Learning an Interface One Edit at a Time: A Nanobody Against an FeS Cluster Biogenesis Protein

The target was an FeS cluster biogenesis domain-containing protein from the bacterium Polycladomyces, and the sequence shown may be one domain of a longer chain. Proteins of this family help cells assemble iron-sulfur clusters.

Target sequence: MLELTRSAACQLHALLQEQGLNPQEVYLRFTHSGVACGGRFGFQVETSPQKKDQVIEREGLRFLVGETDRLLFREAHIDFSPSLLRGGFHIRTRGGFFGDTSSRQLFG

The binder was a nanobody, a single antibody domain that meets its target mostly through three loops, called CDR1, CDR2 and CDR3.

Starting nanobody: QVQLVESGGGLVQPGRSLRLSCAASGYNGIFPLMAWYRQAPGKQRELVASILSGGSTKYADSVKGRFTISRDNGKNTVYLQMNSLKPEDTAVYYCNVGNTGYWGQGTQVTVSS

Predicted complex (target, then binder):
């Protein structure tokens, strides 16, 4: 289960449009750096799932979670804050991952 | 501001190879889409190849099987390996990021016998 707030969905759509990407033609693969105590998360942009990927569709966006990351990203909740001080994307998961990333760092 | 610097062009005989590089700077992040375009004299600029940050690629039909696009996300650098070059590949090659209006100065590739 993935929860994606309206603000996160709107910002993801805006970022894809800014980069000239059609959300119906790409998938967003969950990635992370840092573990356990927190870190950054993001998305690599791809055109098709791999064999054991979990495919999740939310708010007109298509997401992939790789087999080895399923537990880490289970029940993810993603929000976006436009705040100057705490602006950016925020994730928390049932697997215990908490992460922040800026809009510019999201696709890495 | 994003700056794009292409390199690796030159004059080569048909059947030879060249490798182009393009480094992007002035951007704190990774571009989800990087691409190579080319423009021959008197023609419009055309897409040669593109690559997404997850590795998925797309090629113009005229270069499939001969050219390979790749990228190094850590350096925001895109490469174009051009094998089995033909005279019709002669053009100025440009890189572009994020399907934006940012273009480098280009690098000339000339293939002549």
């Amino acid at each position: 289960m993935l929860e994606l707030t309206r603000s996160a969905a709107c910002q993801l759509h805006a970022l894809l449009q800014e980069q000239g990407l059609n959300p119906q033609e790409v998938y967003l693969r969950f990635t992370h750096s840092g573990v356990a105590c927190g870190g950054r998360f993001g998305f690599q942009v791809e055109t098709s799932p791999q064999k054991k990927d979990q495919v999740i569709e939310r708010e007109g966006l298509r997401f992939l979670v790789g087999e080895t990351d399923r537990l880490l990203f289970r029940e993810a909740h993603i929000d976006f804050s436009p705040s100057l001080l705490r602006g950016g994307f925020h994730i928390r998961t049932r697997g215990g991952f908490f992460g922040d990333t800026s809009s510019r760092q999201l696709f890495g | 501001q994003v700056q794009l610097v292409e390199s690796g062009g030159g004059l080569v005989q048909p059947g030879r190879s060249l490798r182009l590089s393009c480094a992007a700077s002035g951007y704190n992040g990774i571009f989800p889409l990087m691409a190579w375009y080319r423009q021959a004299p008197g023609k419009q600029r055309e897409l040669v190849a593109s690559i997404l940050s997850g590795g998925s690629t797309k090629y113009a039909d005229s270069v499939k099987g001969r050219f390979t696009i790749s990228r190094d996300n850590g350096k925001n650098t895109v490469y174009l390996q051009m094998n089995s070059l033909k005279p019709e590949d002669t053009a100025v090659y440009y890189c572009n990021v994020g399907n934006t209006g940012y273009w480098g100065q280009g690098t000339q590739v000339t293939v002549s016998s």

Residues are numbered sequentially along each chain as shown, not by an antibody numbering scheme. The structures, like every change in binding described here, were computed, not measured.

The site on the target combined several surfaces: a helix carrying Leu15 and Gln19, a strand running through Val45 with Thr47 just beyond it, and loops that included Leu21 and the stretch from Arg104 to Gly108. It therefore offered greasy patches beside exposed backbone and polar groups. In the starting model, the nanobody's CDR1 lay against Gln19, Leu21 and the Arg104 to Gly108 loop, while its CDR2 ran along Val45, Glu46 and Thr47. Edits were tried in turn on the best design so far, called the template below.

The first mutant carried two edits, phenylalanine in place of Leu33 in CDR1 and valine in place of Gly54 in CDR2. What this pair did, basically, was reduce predicted binding, so the template stayed as it was. Leu33 had rested against the target's Leu21, and Gly54 had paired backbone to backbone with the target's Val45. Neither new residue could be placed reliably in the model. Valine's added bulk may have disturbed the close backbone pairing, but the two edits came together and the blame cannot be divided.

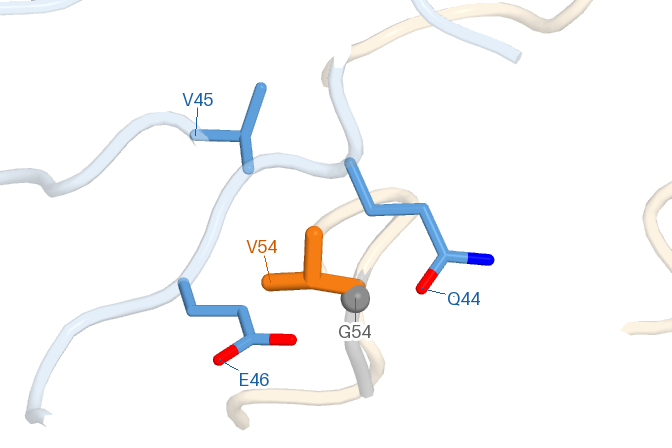
Valine in place of Gly54, laid onto the earlier design's pose, with the old side chain in gray, the new one in orange and the target's Gln44, Val45 and Glu46 in blue. Throughout, dashed lines are the polar contacts of just the one model drawn; the description keeps to bonds found in a majority of the models.

The next mutant had serine in place of Gly54, alone. Introducing this edit was predicted to lower binding to the target, and the template was kept. The glycine's backbone pairing with the target's Val45 was again the contact at stake, and the serine had no dependable modelled position. Serine is small, yet it still adds a side chain where glycine has none, which suggests that this spot had little room to spare.

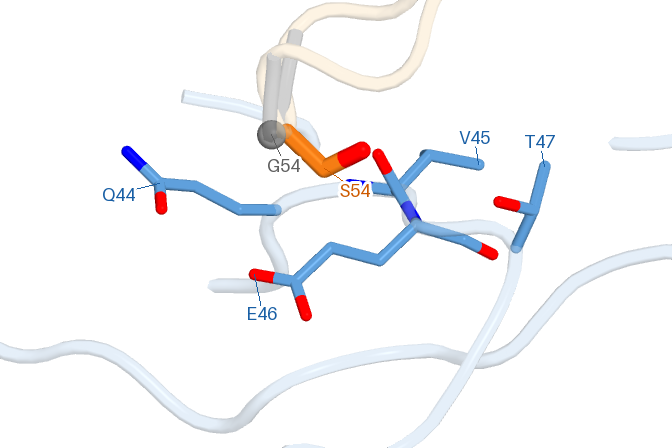
Serine in place of Gly54, laid onto the earlier design's pose, near the target's Gln44, Val45, Glu46 and Thr47.

The binder was then altered by tyrosine in place of Ile30, in CDR1. Its predicted grip on the target was thereby tightened, and this mutant became the template. Ile30 had touched only the target's Gly108. Tyr30 lay against Gln105, Phe107 and Gly108, and its backbone paired with that of Arg104. A likely reason is that the larger aromatic ring covered more of this loop than isoleucine could.

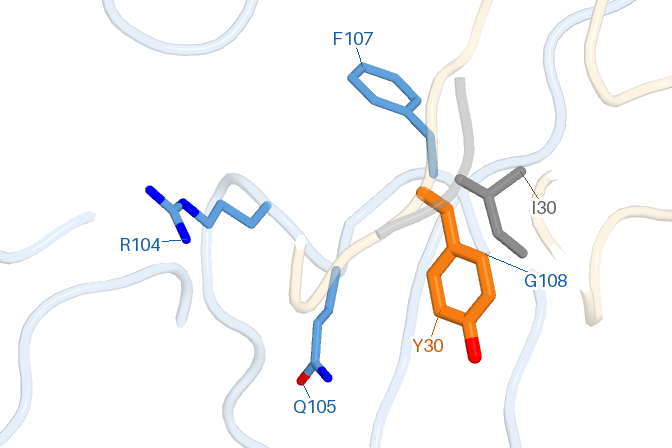
Tyrosine in place of Ile30, near the target's Arg104, Gln105, Phe107 and Gly108.

Next came alanine in place of Ser56, in CDR2. Once this mutant was considered, binding was expected to decrease relative to the template, which was retained. Ser56 had used its side chain to hydrogen-bond both the backbone and the side chain of the target's Thr47, besides lying against it. Ala56 kept only the last of these contacts. Alanine has no hydroxyl, so the loss of those hydrogen bonds is the natural explanation.

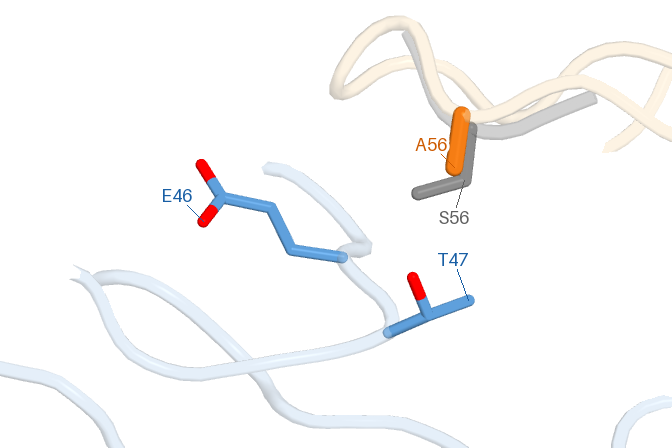
Alanine in place of Ser56, near the target's Glu46 and Thr47.

A further mutant had phenylalanine in place of Tyr30. What this edit did, basically, was leave predicted binding about as it was, and the template kept its tyrosine. The modelled contacts were also the same: the backbone pairing with Arg104, and packing on Gln105, Phe107 and Gly108. The two side chains differ only by a hydroxyl, so the ring itself probably did most of the work in this pose.

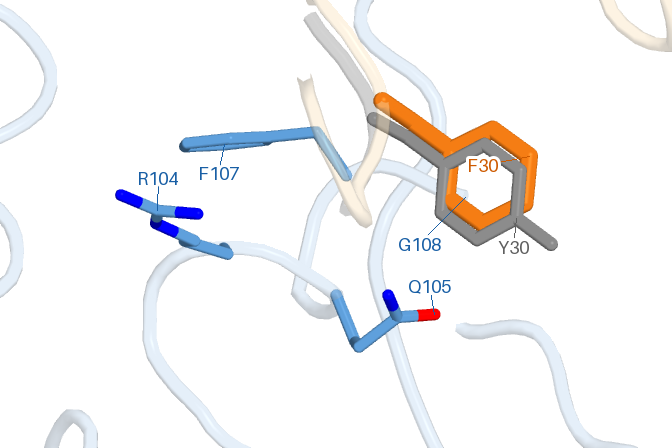
Phenylalanine in place of Tyr30, near the target's Arg104, Gln105, Phe107 and Gly108.

Two edits followed together: serine in place of Tyr30, and alanine in place of Gly98 in CDR3. Introducing them was predicted to lower binding by a large margin, so the template did not change. Tyr30 had its broad contact with the Arg104 to Gly108 loop, whereas Gly98 made only slight contact with the target's Glu18 and Gln19. Neither replacement had a reliable position. Serine cannot supply an aromatic surface, which may account for much of the loss, though the pairing leaves that unproven.

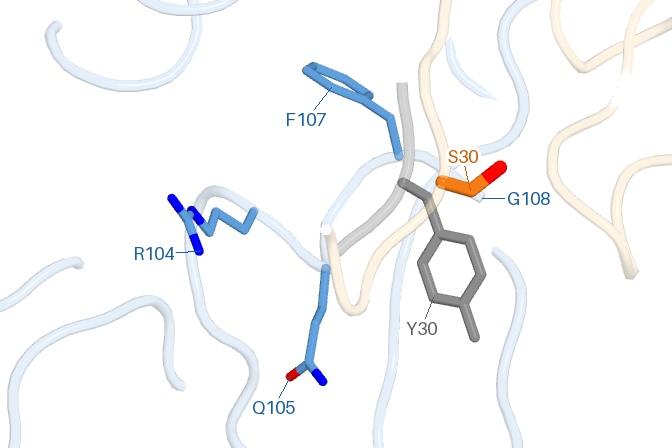
Serine in place of Tyr30, near the target's Arg104, Gln105, Phe107 and Gly108.

The binder was next altered by alanine in place of Ser53, in CDR2. Its predicted grip on the target was thereby greatly loosened, and the template was kept. The side chain of Ser53 had hydrogen-bonded the backbone of the target's Val45. Alanine is close to serine in size but cannot make that bond, and its placement in the model was unreliable. The missing hydroxyl is the simplest explanation.

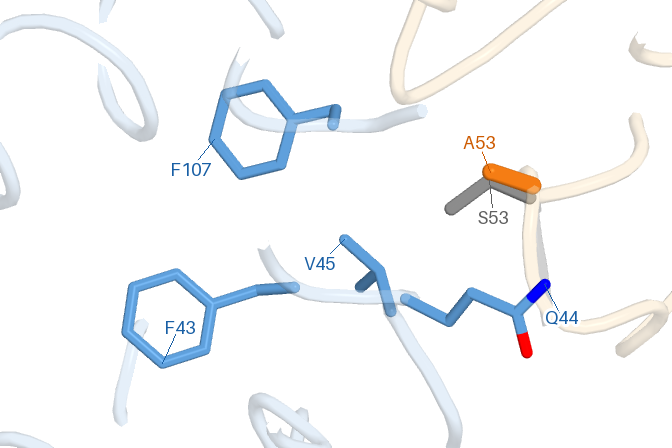
Alanine in place of Ser53, laid onto the earlier design's pose, near the target's Phe43, Gln44, Val45 and Phe107.

Then came leucine in place of Pro32 and isoleucine in place of Leu33, both in CDR1. Once this mutant was considered, binding was expected to increase relative to the template, and it became the new one. Pro32 had lain against the target's Gln19, Leu21 and Phe107. Leu32 kept those contacts, added Leu16 and Val45, and made a backbone hydrogen bond to Gln19. Ile33 still rested on Leu21, as Leu33 had. The loop also shifted: Tyr30 gained a backbone hydrogen bond to Gln19 but lost its pairing with Arg104, while Tyr27 and Asn28 gave up contacts with Arg104 and Gln105. Leucine's greasy side chain suits the greasy residues around it, but the two edits were not separated here.

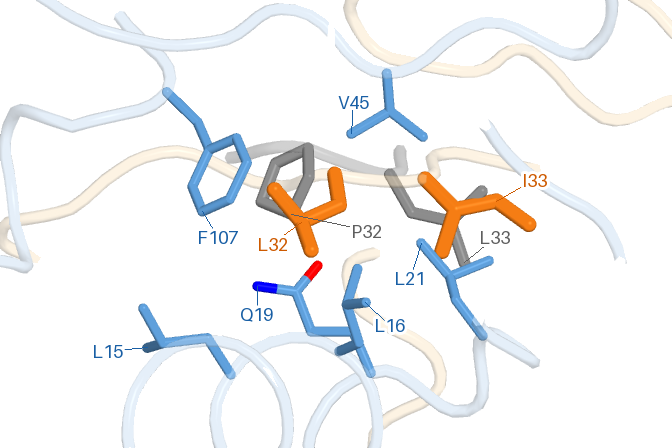
Leucine in place of Pro32 and isoleucine in place of Leu33, near the target's Leu15, Leu16, Gln19, Leu21, Val45 and Phe107.

Another pair in CDR1 put proline in place of Asn28 and isoleucine in place of Phe31. What these edits did, basically, was boost predicted binding, and the mutant became the template. The edited residues themselves explain little: Asn28 had rested on the target's Arg104 while Pro28 only grazed Ser103, and residue 31 made slight contact with Gln19 before and after. The gains appeared next door, where Tyr30 now reached Leu15 and Phe89, and Ile33 made a backbone hydrogen bond to Gln19. The pair may have helped by resettling the loop, but neither edit can claim the credit alone.

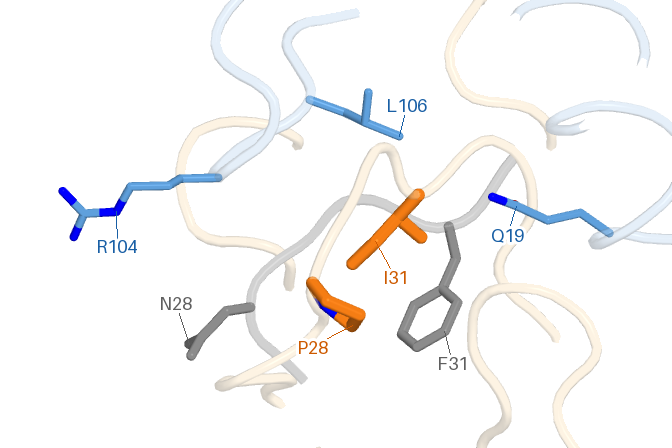
Proline in place of Asn28 and isoleucine in place of Phe31, near the target's Gln19, Arg104 and Leu106.

Valine in place of Leu52, in CDR2, was tried next. Introducing it was predicted to lower binding to the target, and the template stood. Leu52 had packed against the target's Leu21, Val45 and Glu46, but Val52 held on to Val45 alone. Tyr30 also lost its contact with Phe89. Valine is greasy too, but shorter, so it probably filled the space less well.

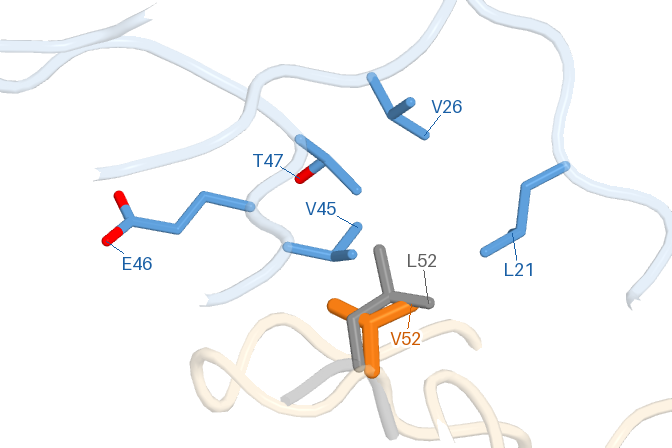
Valine in place of Leu52, near the target's Leu21, Val26, Val45, Glu46 and Thr47.

The binder was then altered by proline in place of Leu32, restoring the original residue at that one position. Its predicted grip on the target was thereby greatly loosened, and the template kept its leucine. By this stage Leu32 packed on the target's Leu15, Gln19, Leu21, Phe43 and Val45, and its backbone hydrogen-bonded Gln19. The proline had no trustworthy position. This mutant isolated the residue, and it suggests that the greasy reach of leucine had become important to the pose.

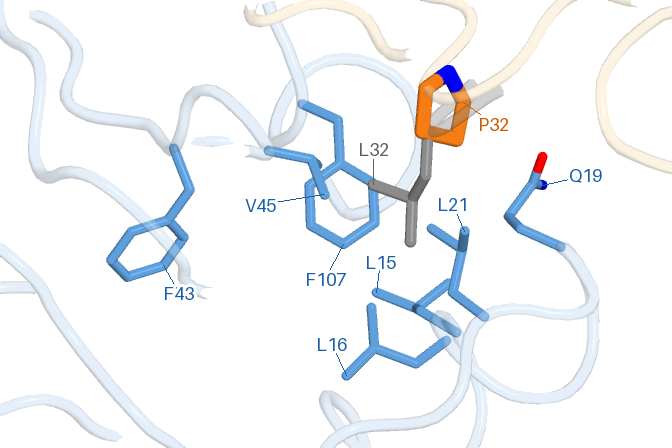
Proline in place of Leu32, near the target's Leu15, Leu16, Gln19, Leu21, Phe43, Val45 and Phe107.

The next mutant carried glutamine in place of Ser56 and glutamine in place of Gly98. Once it was considered, binding was expected to decrease greatly relative to the template, which was retained. Ser56 had its hydrogen bonds and packing at the target's Thr47, and Gly98 its slight contact with Glu18 and Gln19. Neither glutamine was confidently placed. Both are much larger than the residues they replaced, so crowding is possible at either site, and the pair does not say which mattered more.

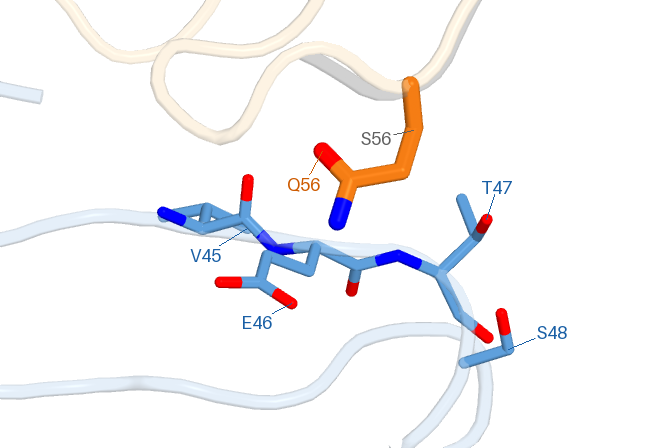
Glutamine in place of Ser56, laid onto the earlier design's pose, near the target's Val45, Glu46, Thr47 and Ser48.

Histidine in place of Ser56 followed as a single edit. What it did, basically, was reduce predicted binding, and the template remained. His56 still lay against the target's Thr47 but made neither of serine's hydrogen bonds, and the neighboring Leu52 lost its contacts with Val45 and Glu46. Histidine is polar but much bulkier than serine, which may have pushed this part of CDR2 out of place.

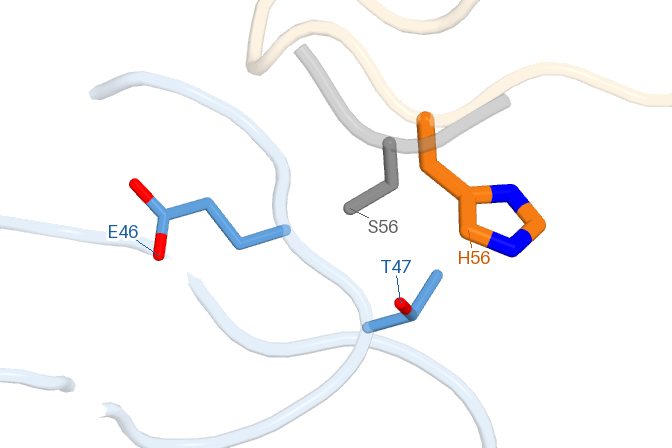
Histidine in place of Ser56, near the target's Glu46 and Thr47.

Two edits then returned CDR1 positions to their starting residues: isoleucine in place of Tyr30 and phenylalanine in place of Ile31. Introducing them was predicted to lower binding to the target, and the template was kept. Tyr30 had by now settled against Leu15, Phe89, Thr101 and Ser103, with hydrogen bonds to Gln19 and Thr101. Ile30 lay on Phe107 and Gly108 instead, and residue 31 still made only slight contact with Gln19. Leu32 lost Leu15 and Phe43 while gaining Phe107. Isoleucine lacks both the ring and the hydroxyl of tyrosine, a likely part of the loss, though the edits were made together.

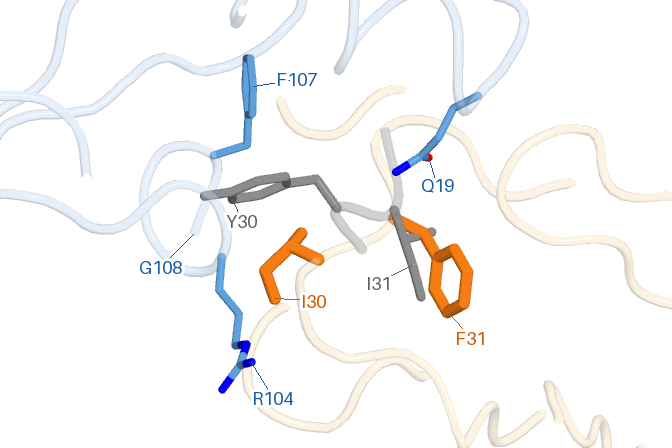
Isoleucine in place of Tyr30 and phenylalanine in place of Ile31, with the old binder laid onto the new pose, near the target's Gln19, Arg104, Phe107 and Gly108.

The binder was next altered by arginine in place of Gly29, in CDR1, and glycine in place of Leu52. Its predicted grip on the target was thereby greatly loosened, and the template did not change. Gly29 had only grazed the target's Ser103, while Leu52 packed on Leu21, Val45 and Glu46. Neither new residue was reliably placed. Glycine has no side chain to fill leucine's place, but the arginine may have done harm as well.

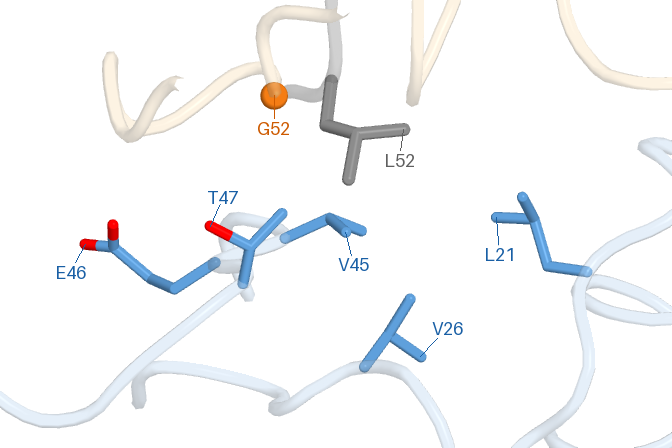
Glycine in place of Leu52, near the target's Leu21, Val26, Val45, Glu46 and Thr47.

Asparagine in place of Leu52 came next, on its own. Once this mutant was considered, binding was expected to decrease greatly relative to the template, which was kept. The same leucine contacts were at stake, and the asparagine had no dependable position. A polar side chain is poorly matched to greasy neighbors such as Leu21 and Val45, which probably explains the fall.

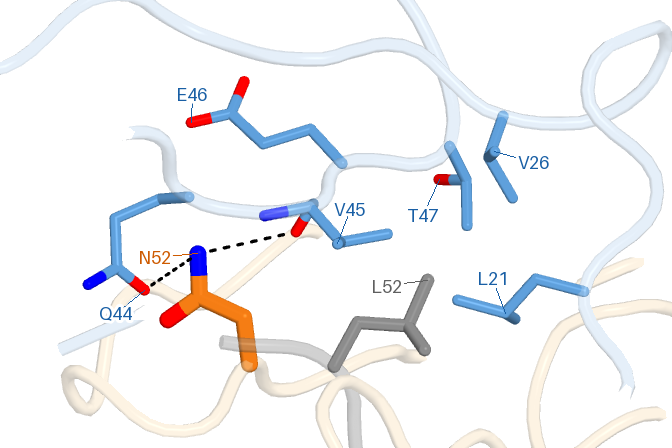
Asparagine in place of Leu52, near the target's Leu21, Val26, Gln44, Val45, Glu46 and Thr47.

A mutant with glycine in place of Ser53 followed. What this edit did, basically, was reduce predicted binding, and the template stayed. Gly53 made only slight contact with the target's Gln44, Val45 and Gly108, and serine's side-chain hydrogen bond to the backbone of Val45 was gone. As with alanine at this position, the absent hydroxyl is the likely reason.

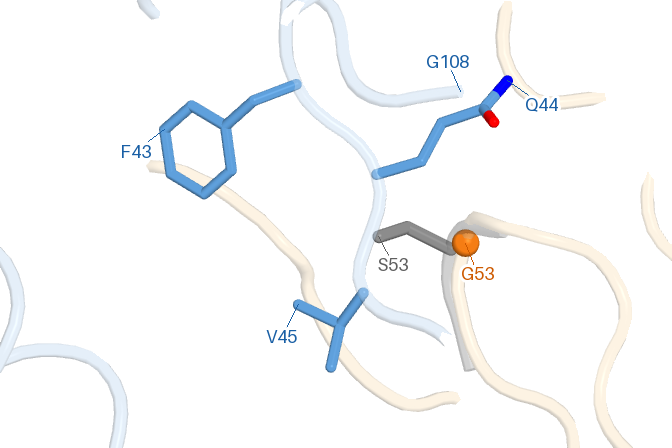
Glycine in place of Ser53, near the target's Phe43, Gln44, Val45 and Gly108.

The next pair was lysine in place of Ile33 and threonine in place of Asn99, in CDR3. Introducing these edits was predicted to lower binding by a large margin, so the template was retained. The modelled contacts do not explain this: Lys33 kept the backbone hydrogen bond to the target's Gln19, and Thr99 still packed on Gln19 while its side chain gained a hydrogen bond to the backbone of Glu18. Placing a charged lysine where a greasy residue had been may have carried a cost, but that is only a guess.

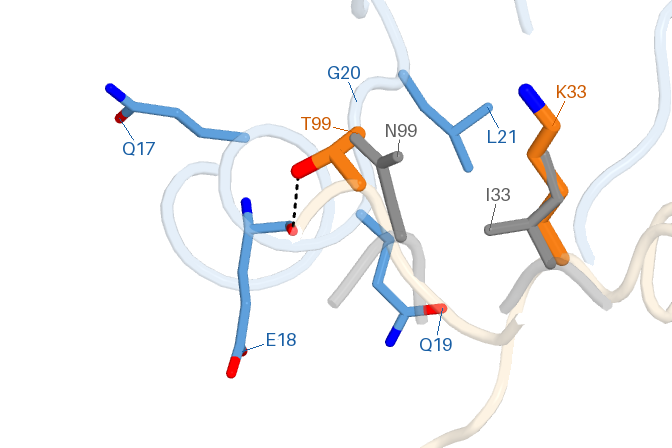
Lysine in place of Ile33 and threonine in place of Asn99, near the target's Gln17, Glu18, Gln19, Gly20 and Leu21.

The last mutant combined serine in place of Tyr27, in CDR1, with histidine in place of Gly54. The binder's predicted grip on the target was thereby greatly loosened, and the template stood. Tyr27 had hydrogen-bonded the target's Gln19, and Gly54 had its backbone pairing with Val45. Neither replacement was placed with confidence. Histidine brings a bulky side chain to a position where even serine had been unfavorable, but the loss of Tyr27 could also have contributed.

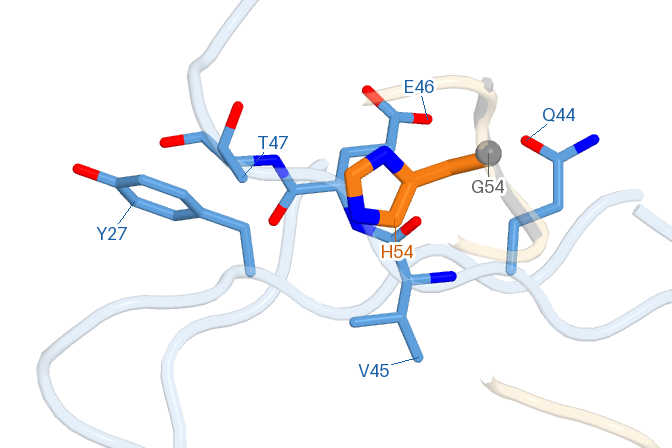
Histidine in place of Gly54, laid onto the earlier design's pose, near the target's Tyr27, Gln44, Val45, Glu46 and Thr47.

The best design overall was therefore the template formed by proline at 28, tyrosine at 30, isoleucine at 31, leucine at 32 and isoleucine at 33. Its binding was predicted to be far stronger than that of the starting nanobody, and its modelled interface was a confident one.

Final nanobody: QVQLVESGGGLVQPGRSLRLSCAASGYPGYILIMAWYRQAPGKQRELVASILSGGSTKYADSVKGRFTISRDNGKNTVYLQMNSLKPEDTAVYYCNVGNTGYWGQGTQVTVSS

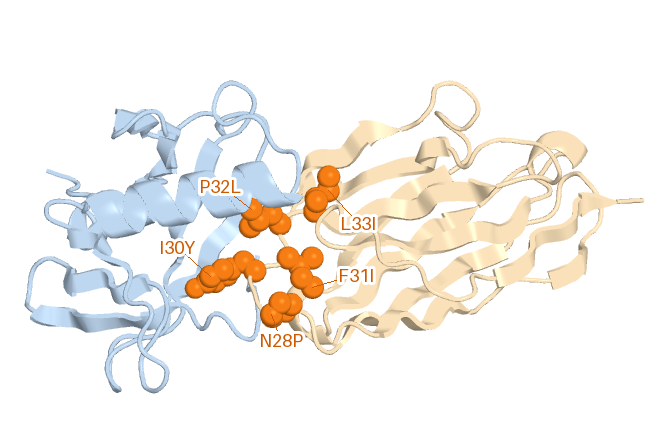
The whole final complex, with the target in pale blue, the binder in pale orange and the side chains that differ from the start shown as orange spheres.

Taken together, the predictions favor a binder that fills this target's greasy patches with CDR1 and lays a compact, precisely bonded CDR2 along the strand at Val45. At position 30 they favor a large aromatic residue. Phenylalanine matched tyrosine in an early pose, but it was not retried after tyrosine gained its hydrogen bond to the target's Thr101. At position 32 they favor leucine, which reaches Leu15, Leu21, Phe43 and Val45, and proline there is best avoided. Position 52 also wants leucine: valine was too short, asparagine fared much worse, and glycine did too, though alongside another edit.

The rest of CDR2 favors small residues with particular roles. Serine at 53 and serine at 56 both hydrogen-bond the target through their side chains, at Val45 and Thr47, and no substitute tried at either position kept those bonds. Position 54 favors glycine. Serine alone was unfavorable there, and valine and histidine appeared in losing pairs.

Other lessons are less certain. Proline at 28 and isoleucine at 31 were favored as a pair, and isoleucine at 33 arrived together with leucine at 32, so their separate contributions are unknown. Tyr27 appears worth keeping for its hydrogen bond to Gln19, but it was changed only alongside Gly54. The CDR3 edits at 98 and 99 were likewise never tested alone. Overall, the predictions advise against trading the leucines for polar or shorter residues, adding bulk to the tight turn of CDR2, or removing its serine hydroxyls.